# Fitting a nanobody to an acidic helix

A glutamate sits at the centre of this binding site, with an arginine and a lysine from the starting nanobody both reaching for its negative charge. It belongs to a DUF47 family protein from Candidatus Scalindua sp., our target. Every structure and binding outcome here comes from computation, with nothing measured in a lab.

Target sequence: MNKNEFFKEFHDATEAIEETYEFMLAYAAQGRTDEDESSSPNIRELLLNAEKALLKLTENVGLNDEEIRKIFGIDFENFMKILSNDANKSYCAIKLVLSSQTITSQLIDNLNASIHVRALLTDMFLVDEYTNNFK

Starting nanobody: QVQLQESGGGLVQAGGSLRLSCAASRSSLSRFTINWYRQPPGMQRELVATIDILGNINYADSVKGRFTISRDRARNTVYLQMNSLKPEDTGVYYCNATKRNFRYGREEDYWGQGTQVTVSS

Predicted structure:
Amino acid sequence: MNKNEFFKEFHDATEAIEETYEFMLAYAAQGRTDEDESSSPNIRELLLNAEKALLKLTENVGLNDEEIRKIFGIDFENFMKILSNDANKSYCAIKLVLSSQTITSQLIDNLNASIHVRALLTDMFLVDEYTNNFK
Amino acid sequence: QVQLQESGGGLVQAGGSLRLSCAASRSSLSRFTINWYRQPPGMQRELVATIDILGNINYADSVKGRFTISRDRARNTVYLQMNSLKPEDTGVYYCNATKRNFRYGREEDYWGQGTQVTVSS
């Protein structure tokens, strides 16, 4: 993939994940013990959007790509493998939450506090800052 | 950076209705708490209505039952439907978008330019 394709794909994925995290923070603060699936957007819609974005980061964005390695260097390519692994861990955590019959504010608060989700977020922030110099 | 543009203000007789719009560009309104404020002549700006990113809505007591805030995500626009208007509803109405930026740990706060609403008796 070329530089512009990478920036678009990575940006789209990180925006979806960040939007979902923002919603999760607000949802966790509500103190809900039930779930209102009639709202739009609702917590399940946002988690499904994040799930799709996480899968992309796990599988193909900036991974094993000779052109991306030439642009950003080998250390960047190695770090994207780490980011991909952290994305997979977050993906699994979200799938576990989605399997619940009721997504409560406490369940989301625990997901927000998950070391896996936080590790992915910091990986994304590092990549954004590093690649900003190539724009 | 979100840019906000209000529209729909004007002159209306008491008992009438107006619909204000707050259209956004450069960012989705769905990621912000959206507030309508108004500033009556010679007075301080006051909160009128709010809708958060979860869709929770709150109104000032003075407008409950008469005003309705809503969000159209497809048009990236928030509306304030104002019914049964009174002369005391006269003022400049402002759209305000806020969110906590979790990446930098700061509050983001954006304002539109305002739209005049004048309710004649």

Residues are numbered sequentially along each chain, not by an antibody scheme. That central glutamate is target E22, which forms an acidic stripe with E15, E18 and E19. Two nonpolar patches flank it, one around target F23 and A26, the other around Y21 and F125.

Each round makes mutations in the template, the best nanobody so far.

## The CDR2 and CDR3 contacts

What happens with N56D, F102L and R103H together? In the template, N56 hydrogen-bonds to target Q30, F102 covers the Y21 and F125 patch, and R103 rests on F125 while pairing with D128. The mutations are expected to reduce affinity sharply. No reliable complex is predicted, and losing positive charge while adding negative charge may suit this acidic surface poorly.

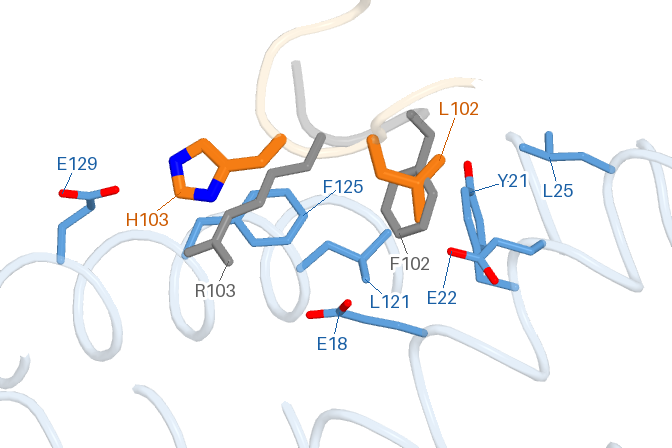
F102L and R103H near target Y21, E22 and F125, with old side chains gray, new ones orange and target residues blue. In every panel, a dashed line is a polar contact in that particular model; the description keeps to bonds found in a majority of the models.

Can CDR2 take I53S, L54I and N56R? The nanobody's I53 touches target A26, L54 nestles among F23, A26, Y27 and Q30, and N56 bonds to Q30. This set is expected to hurt badly, and the nanobody finds no convincing placement. Altering three neighbours probably spoils the loop's fit.

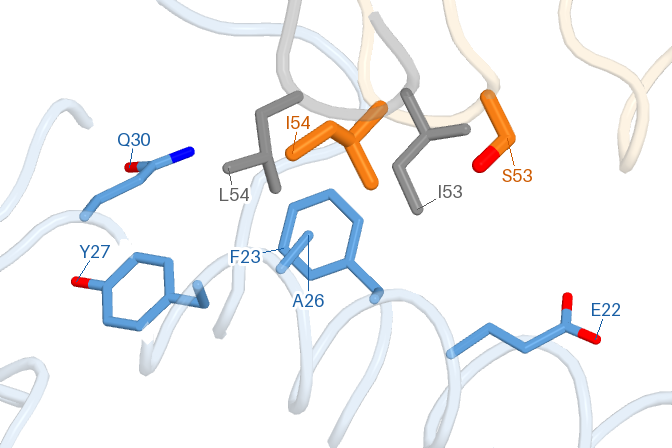
L54I and I53S beside target F23, A26, Y27 and Q30.

How do S30K, L54G and F102W fare? Binder S30 only grazes target E19, whereas L54 and F102 each occupy a nonpolar patch. A large loss of affinity is expected. There is no dependable structure to inspect, but glycine removes the leucine's packing surface and tryptophan may crowd its patch.

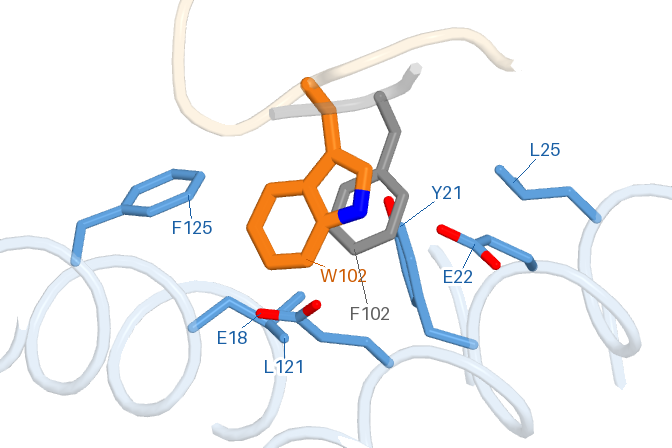
F102W among target Y21, L25, L121 and F125.

What about F102L with G105P? The nanobody's F102 lies against target E18, Y21, E22, L121 and F125, while G105 has no lasting contact. The pair is expected to hurt. Leucine keeps all those partners except L121, so the contacts explain little; proline might also restrict the loop's shape.

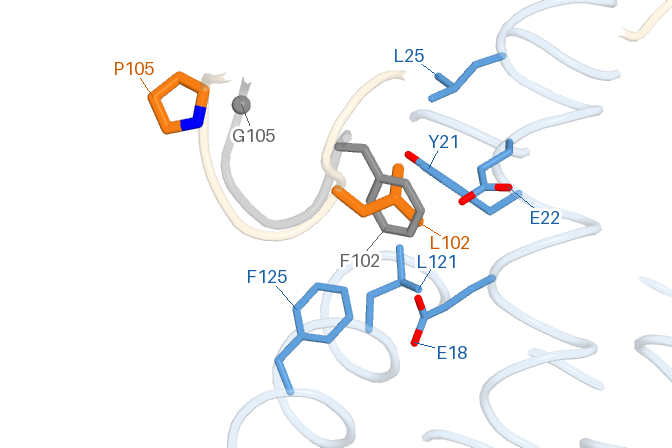
F102L and G105P, with target Y21, L121 and F125.

## Where CDR1 and CDR2 meet the helix

Do S30N, R31K and L54Y suit the helix? Binder S30 brushes target E19, R31 forms salt bridges with E15 and E22, and L54 sits on the F23 patch. Together they are expected to reduce affinity greatly, leaving no clear binding mode. Lysine keeps the charge but may not span two glutamates as arginine does, and tyrosine may be too bulky.

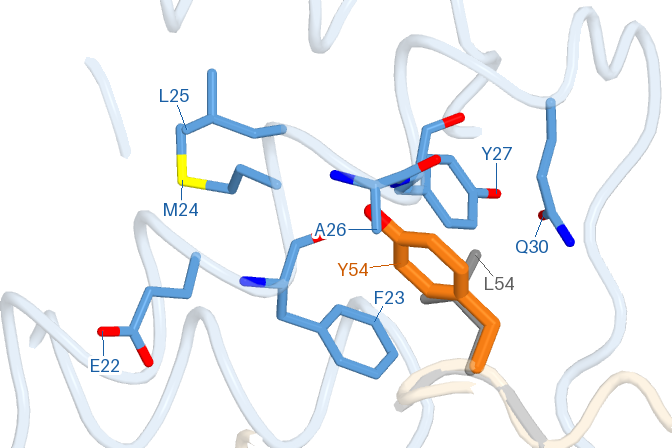
L54Y laid onto the earlier design's pose, near target F23, A26, Y27 and Q30.

What do the smaller side chains of R31Q and L54V do? They replace the arginine bridging target E15 and E22 and the leucine reaching F23 and Y27. They are expected to hurt severely. The complex becomes uncertain, plausibly because glutamine cannot form salt bridges and valine has less reach.

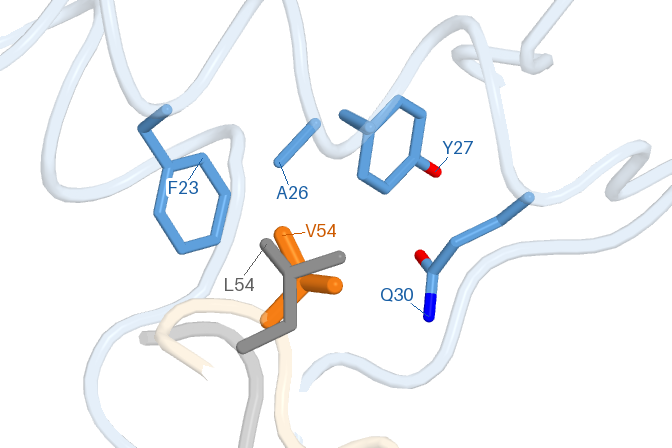
L54V facing target F23, A26, Y27 and Q30.

Where do I53N, K99R and R103W lead? The template's I53 contacts target A26, while K99 and R103 pair with target E22 and D128, respectively. Predicted affinity falls steeply, and no trustworthy pose emerges. A lost salt bridge and a polar group on a nonpolar patch could both contribute.

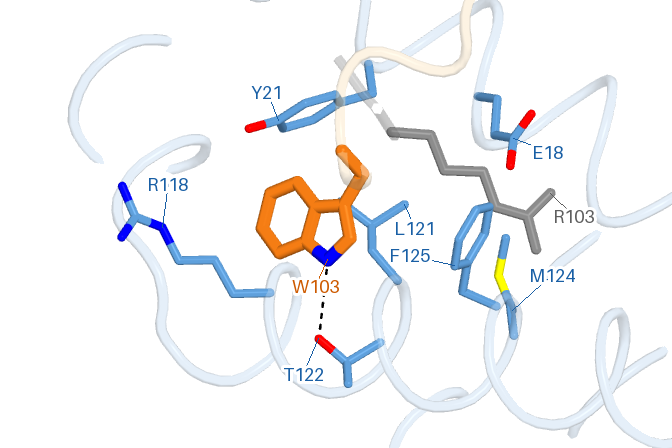
R103W near target Y21, R118, L121 and F125.

How does the site respond to R31K, I53P and N56R? The original residues hold target E15 and E22, touch A26 and bond to Q30, respectively. The combination is expected to hurt a great deal, with no settled docking position. It adds positive charge, which suggests that charge alone cannot substitute for fit.

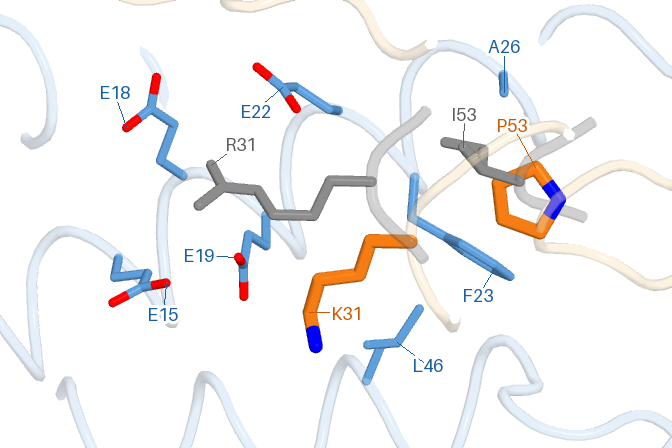
R31K and I53P alongside target E15, E22, F23 and A26.

What if R31Y and L54W bring in aromatic rings? Binder R31 lies across target E19 between its salt bridges, and L54 meets the F23 patch. This pair is expected to reduce affinity heavily. No reliable arrangement is found; tyrosine gives up the charge, and tryptophan may overfill the leucine's space.

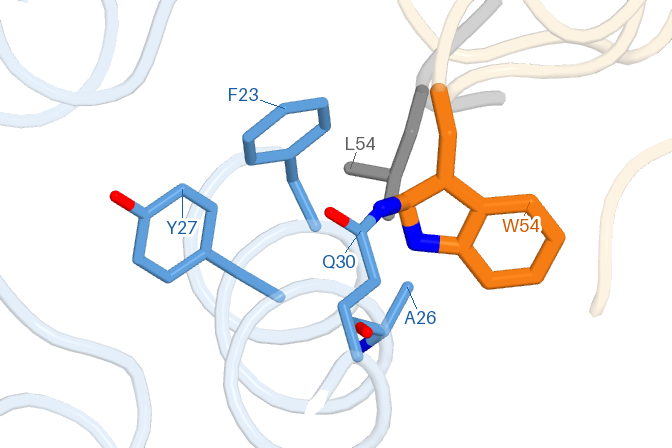
L54W against target F23, A26, Y27 and Q30.

## CDR3 and the surrounding loops

What comes of S28K and F102I? The nanobody's S28 has no steady partner, while F102 spans the target from E18 and Y21 to L121 and F125. These mutations are expected to enhance affinity, and both enter the template. K28 forms a salt bridge with target E19, and I102 keeps only E18, Y21 and E22. Framework R73 also gains a salt bridge to target E45 and loses its hydrogen bond to the S40 backbone. The added charge pairs are a plausible cause, though neither mutation is tested alone.

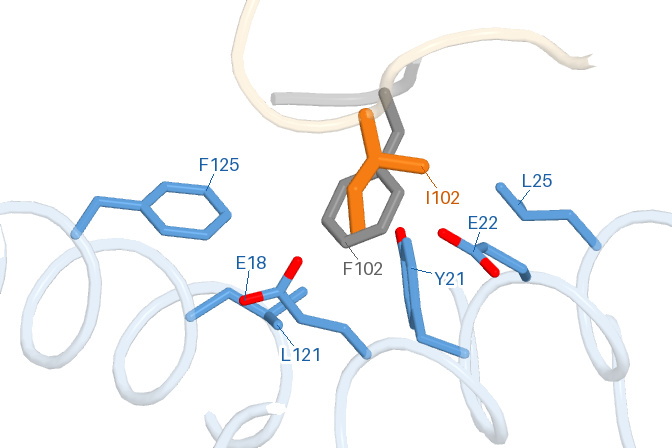
F102I beside target E18, Y21, E22 and F125.

How do I53S and K99N affect this template? Binder I53 leans on target A26, and K99 pairs with E22. A steep drop in affinity is expected, and the placement becomes unreliable. Two short, neutral, polar side chains probably cannot replace that packing and charge.

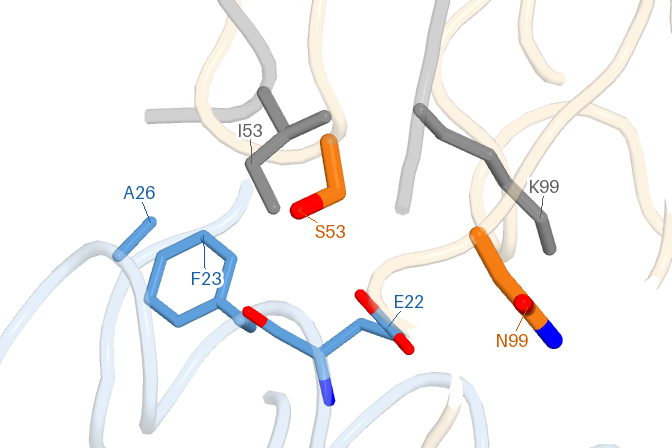
I53S and K99N near target E22, F23 and A26.

And N101S, I102V and E108L? Of the three nanobody residues, only I102 steadily touches the target, at E18, Y21 and E22. The trio is expected to help greatly, and all three are carried forward. V102 now sits against target Y21, R118 and F125, while binder K99 adds packing on E22. Valine may let the loop settle differently, and removing a glutamate may ease repulsion from the acidic target, but their shares cannot be separated.

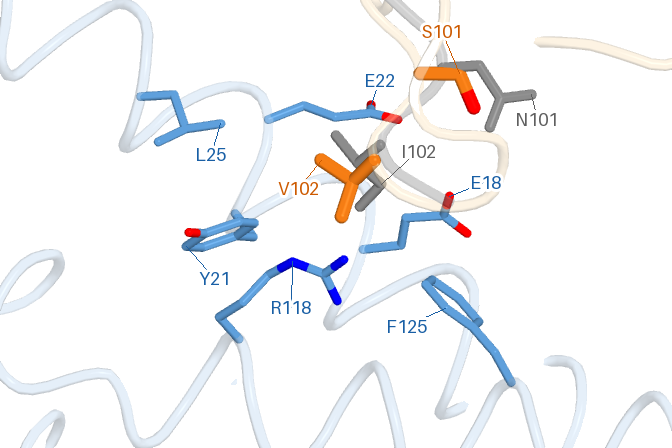
I102V and N101S, with target Y21, R118 and F125.

## The acidic stripe and its borders

What follows from S30R, R31Y and I53A? In this template, S30 skims target E19 and P41, R31 pairs with E15, E18 and E22, and I53 contacts F23 and A26. The mutations are expected to hurt substantially. R30 finds no steady partner, Y31 rests on target E19 and L46, and A53 hardly reaches F23 and P41. Binder K28 loses its salt bridge, and V102 trades target F125 for E22. The lost charge pairs probably matter, and an arginine next door does not restore them.

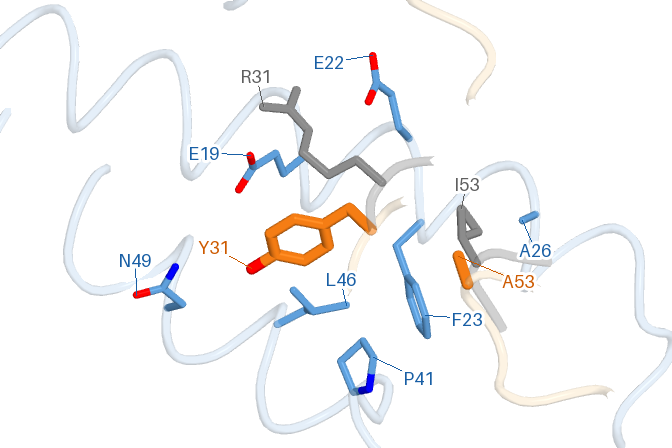
R31Y and I53A among target E19, F23, P41 and L46.

Is there room for S30L, R31Q and R103Y? Binder S30 makes only glancing contact, but R31 engages three target glutamates and R103 now bridges E18 and D128. Expected affinity is far lower, with no credible complex. Neutralizing both arginines likely removes important anchors.

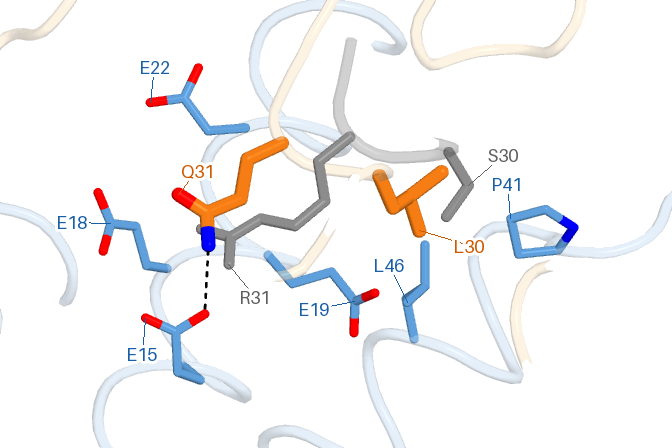
R31Q and S30L by target E15, E18, E22 and P41.

What does S30L do alongside I53P? The template's S30 lies at the edge of target E19 and P41, and I53 covers F23 and A26. This round is expected to reduce affinity markedly. L30 settles on target P41 while binder R73 loses that contact, and P53 only brushes F23 and P41. Thinner packing or a constrained CDR2 backbone may be responsible.

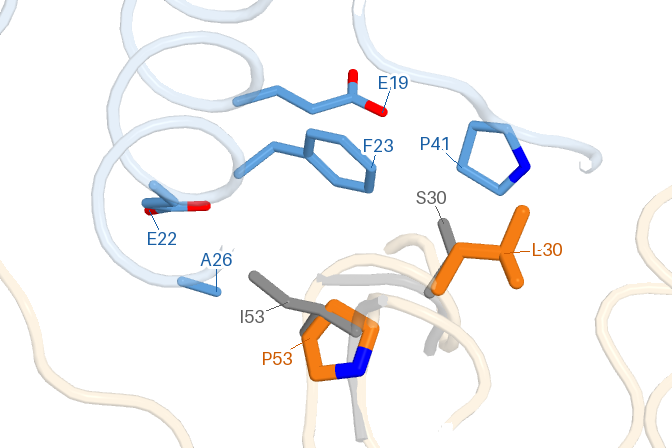
I53P and S30L near target F23, A26 and P41.

## The two nonpolar patches

How do S30K, V102E and R103M play out? Binder S30 is peripheral, V102 touches target Y21, R118 and F125, and R103 pairs with E18 and D128. They are expected to hurt badly, and no firm pose is predicted. Despite nearby target R118, glutamate probably fits poorly among aromatic and acidic residues, and methionine cannot keep the salt bridges.

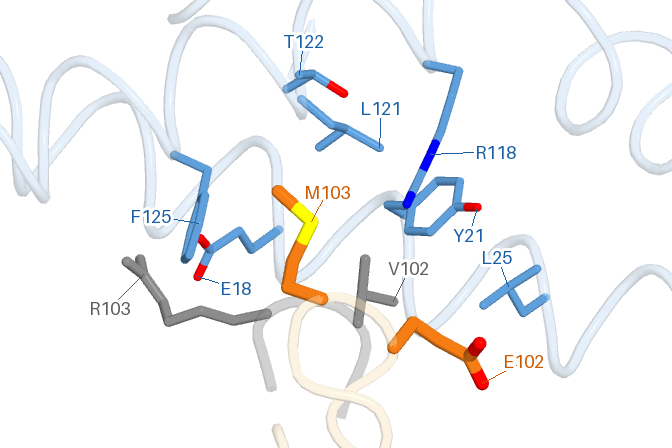
R103M and V102E beside target E18, Y21, R118 and F125.

What is the effect of R31K, I53S and L54V? The nanobody's R31 holds three target glutamates, while I53 and L54 share the F23 patch. A large reduction in affinity is expected. K31 keeps a salt bridge only to target E15, S53 makes faint contact, and V54 misses Y27. Binder N56 loses its bond to target Q30, and K99 packs less on E22, although V102 gains contacts there. Shorter side chains seem to loosen both CDR1 and CDR2.

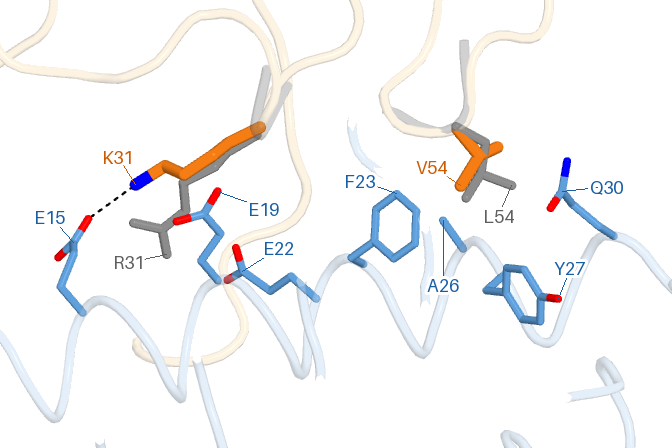
L54V and R31K with target E15, E22, F23 and Y27.

What do L54F, V102I and R103Y bring? Binder L54 occupies the target's F23 patch, V102 its Y21 patch, and R103 links E18 and D128. The set is expected to hurt considerably. F54 keeps the leucine's partners, I102 swaps target R118 for E22, and Y103 stays on F125 and hydrogen-bonds to E129. That bond probably cannot repay the missing salt bridges and the lost link from binder N56 to target Q30.

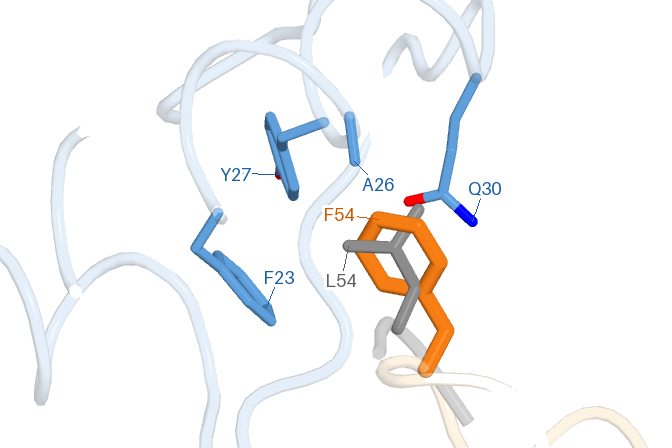
L54F against target F23, A26, Y27 and Q30.

## The whole interface

The best design carries S28K, N101S, F102V and E108L, which together are expected to enhance affinity greatly over the start. Its interface is predicted with confidence.

Final nanobody: QVQLQESGGGLVQAGGSLRLSCAASRSKLSRFTINWYRQPPGMQRELVATIDILGNINYADSVKGRFTISRDRARNTVYLQMNSLKPEDTGVYYCNATKRSVRYGRELDYWGQGTQVTVSS

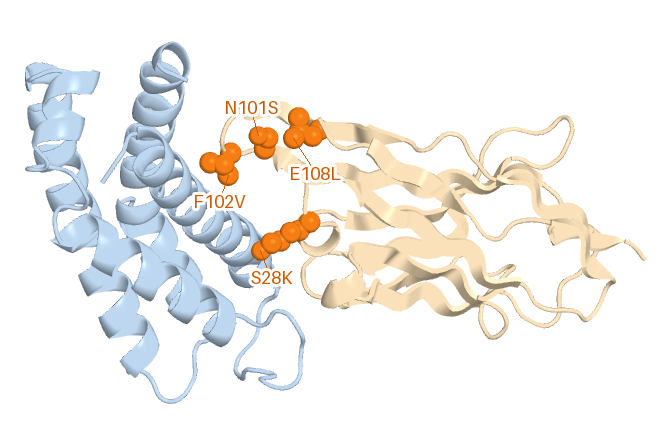
The final complex, with the target pale blue, the nanobody pale orange and side chains that differ from the start as orange spheres.

The predictions favor well-placed positive charges on the binder: K28 for target E19, R31 for E15, E18 and E22, K99 for E22, and R103 for E18 and D128. Framework R73 adds a pairing with target E45.

On the nonpolar patches, they favor aliphatic side chains: binder I53 and L54 against target F23 and A26, and a compact V102 against Y21, R118 and F125. Binder N56 supplies a neutral hydrogen-bonding partner for target Q30.

Every round that changes binder R31, I53, L54, N56, K99 or R103 is predicted to fare far worse, though mutations always come in groups and individual blame is uncertain. The predictions therefore argue against neutralizing the basic residues, swapping R31 for lysine, putting a small or polar residue or proline at 53, resizing L54, or placing an acid at 102.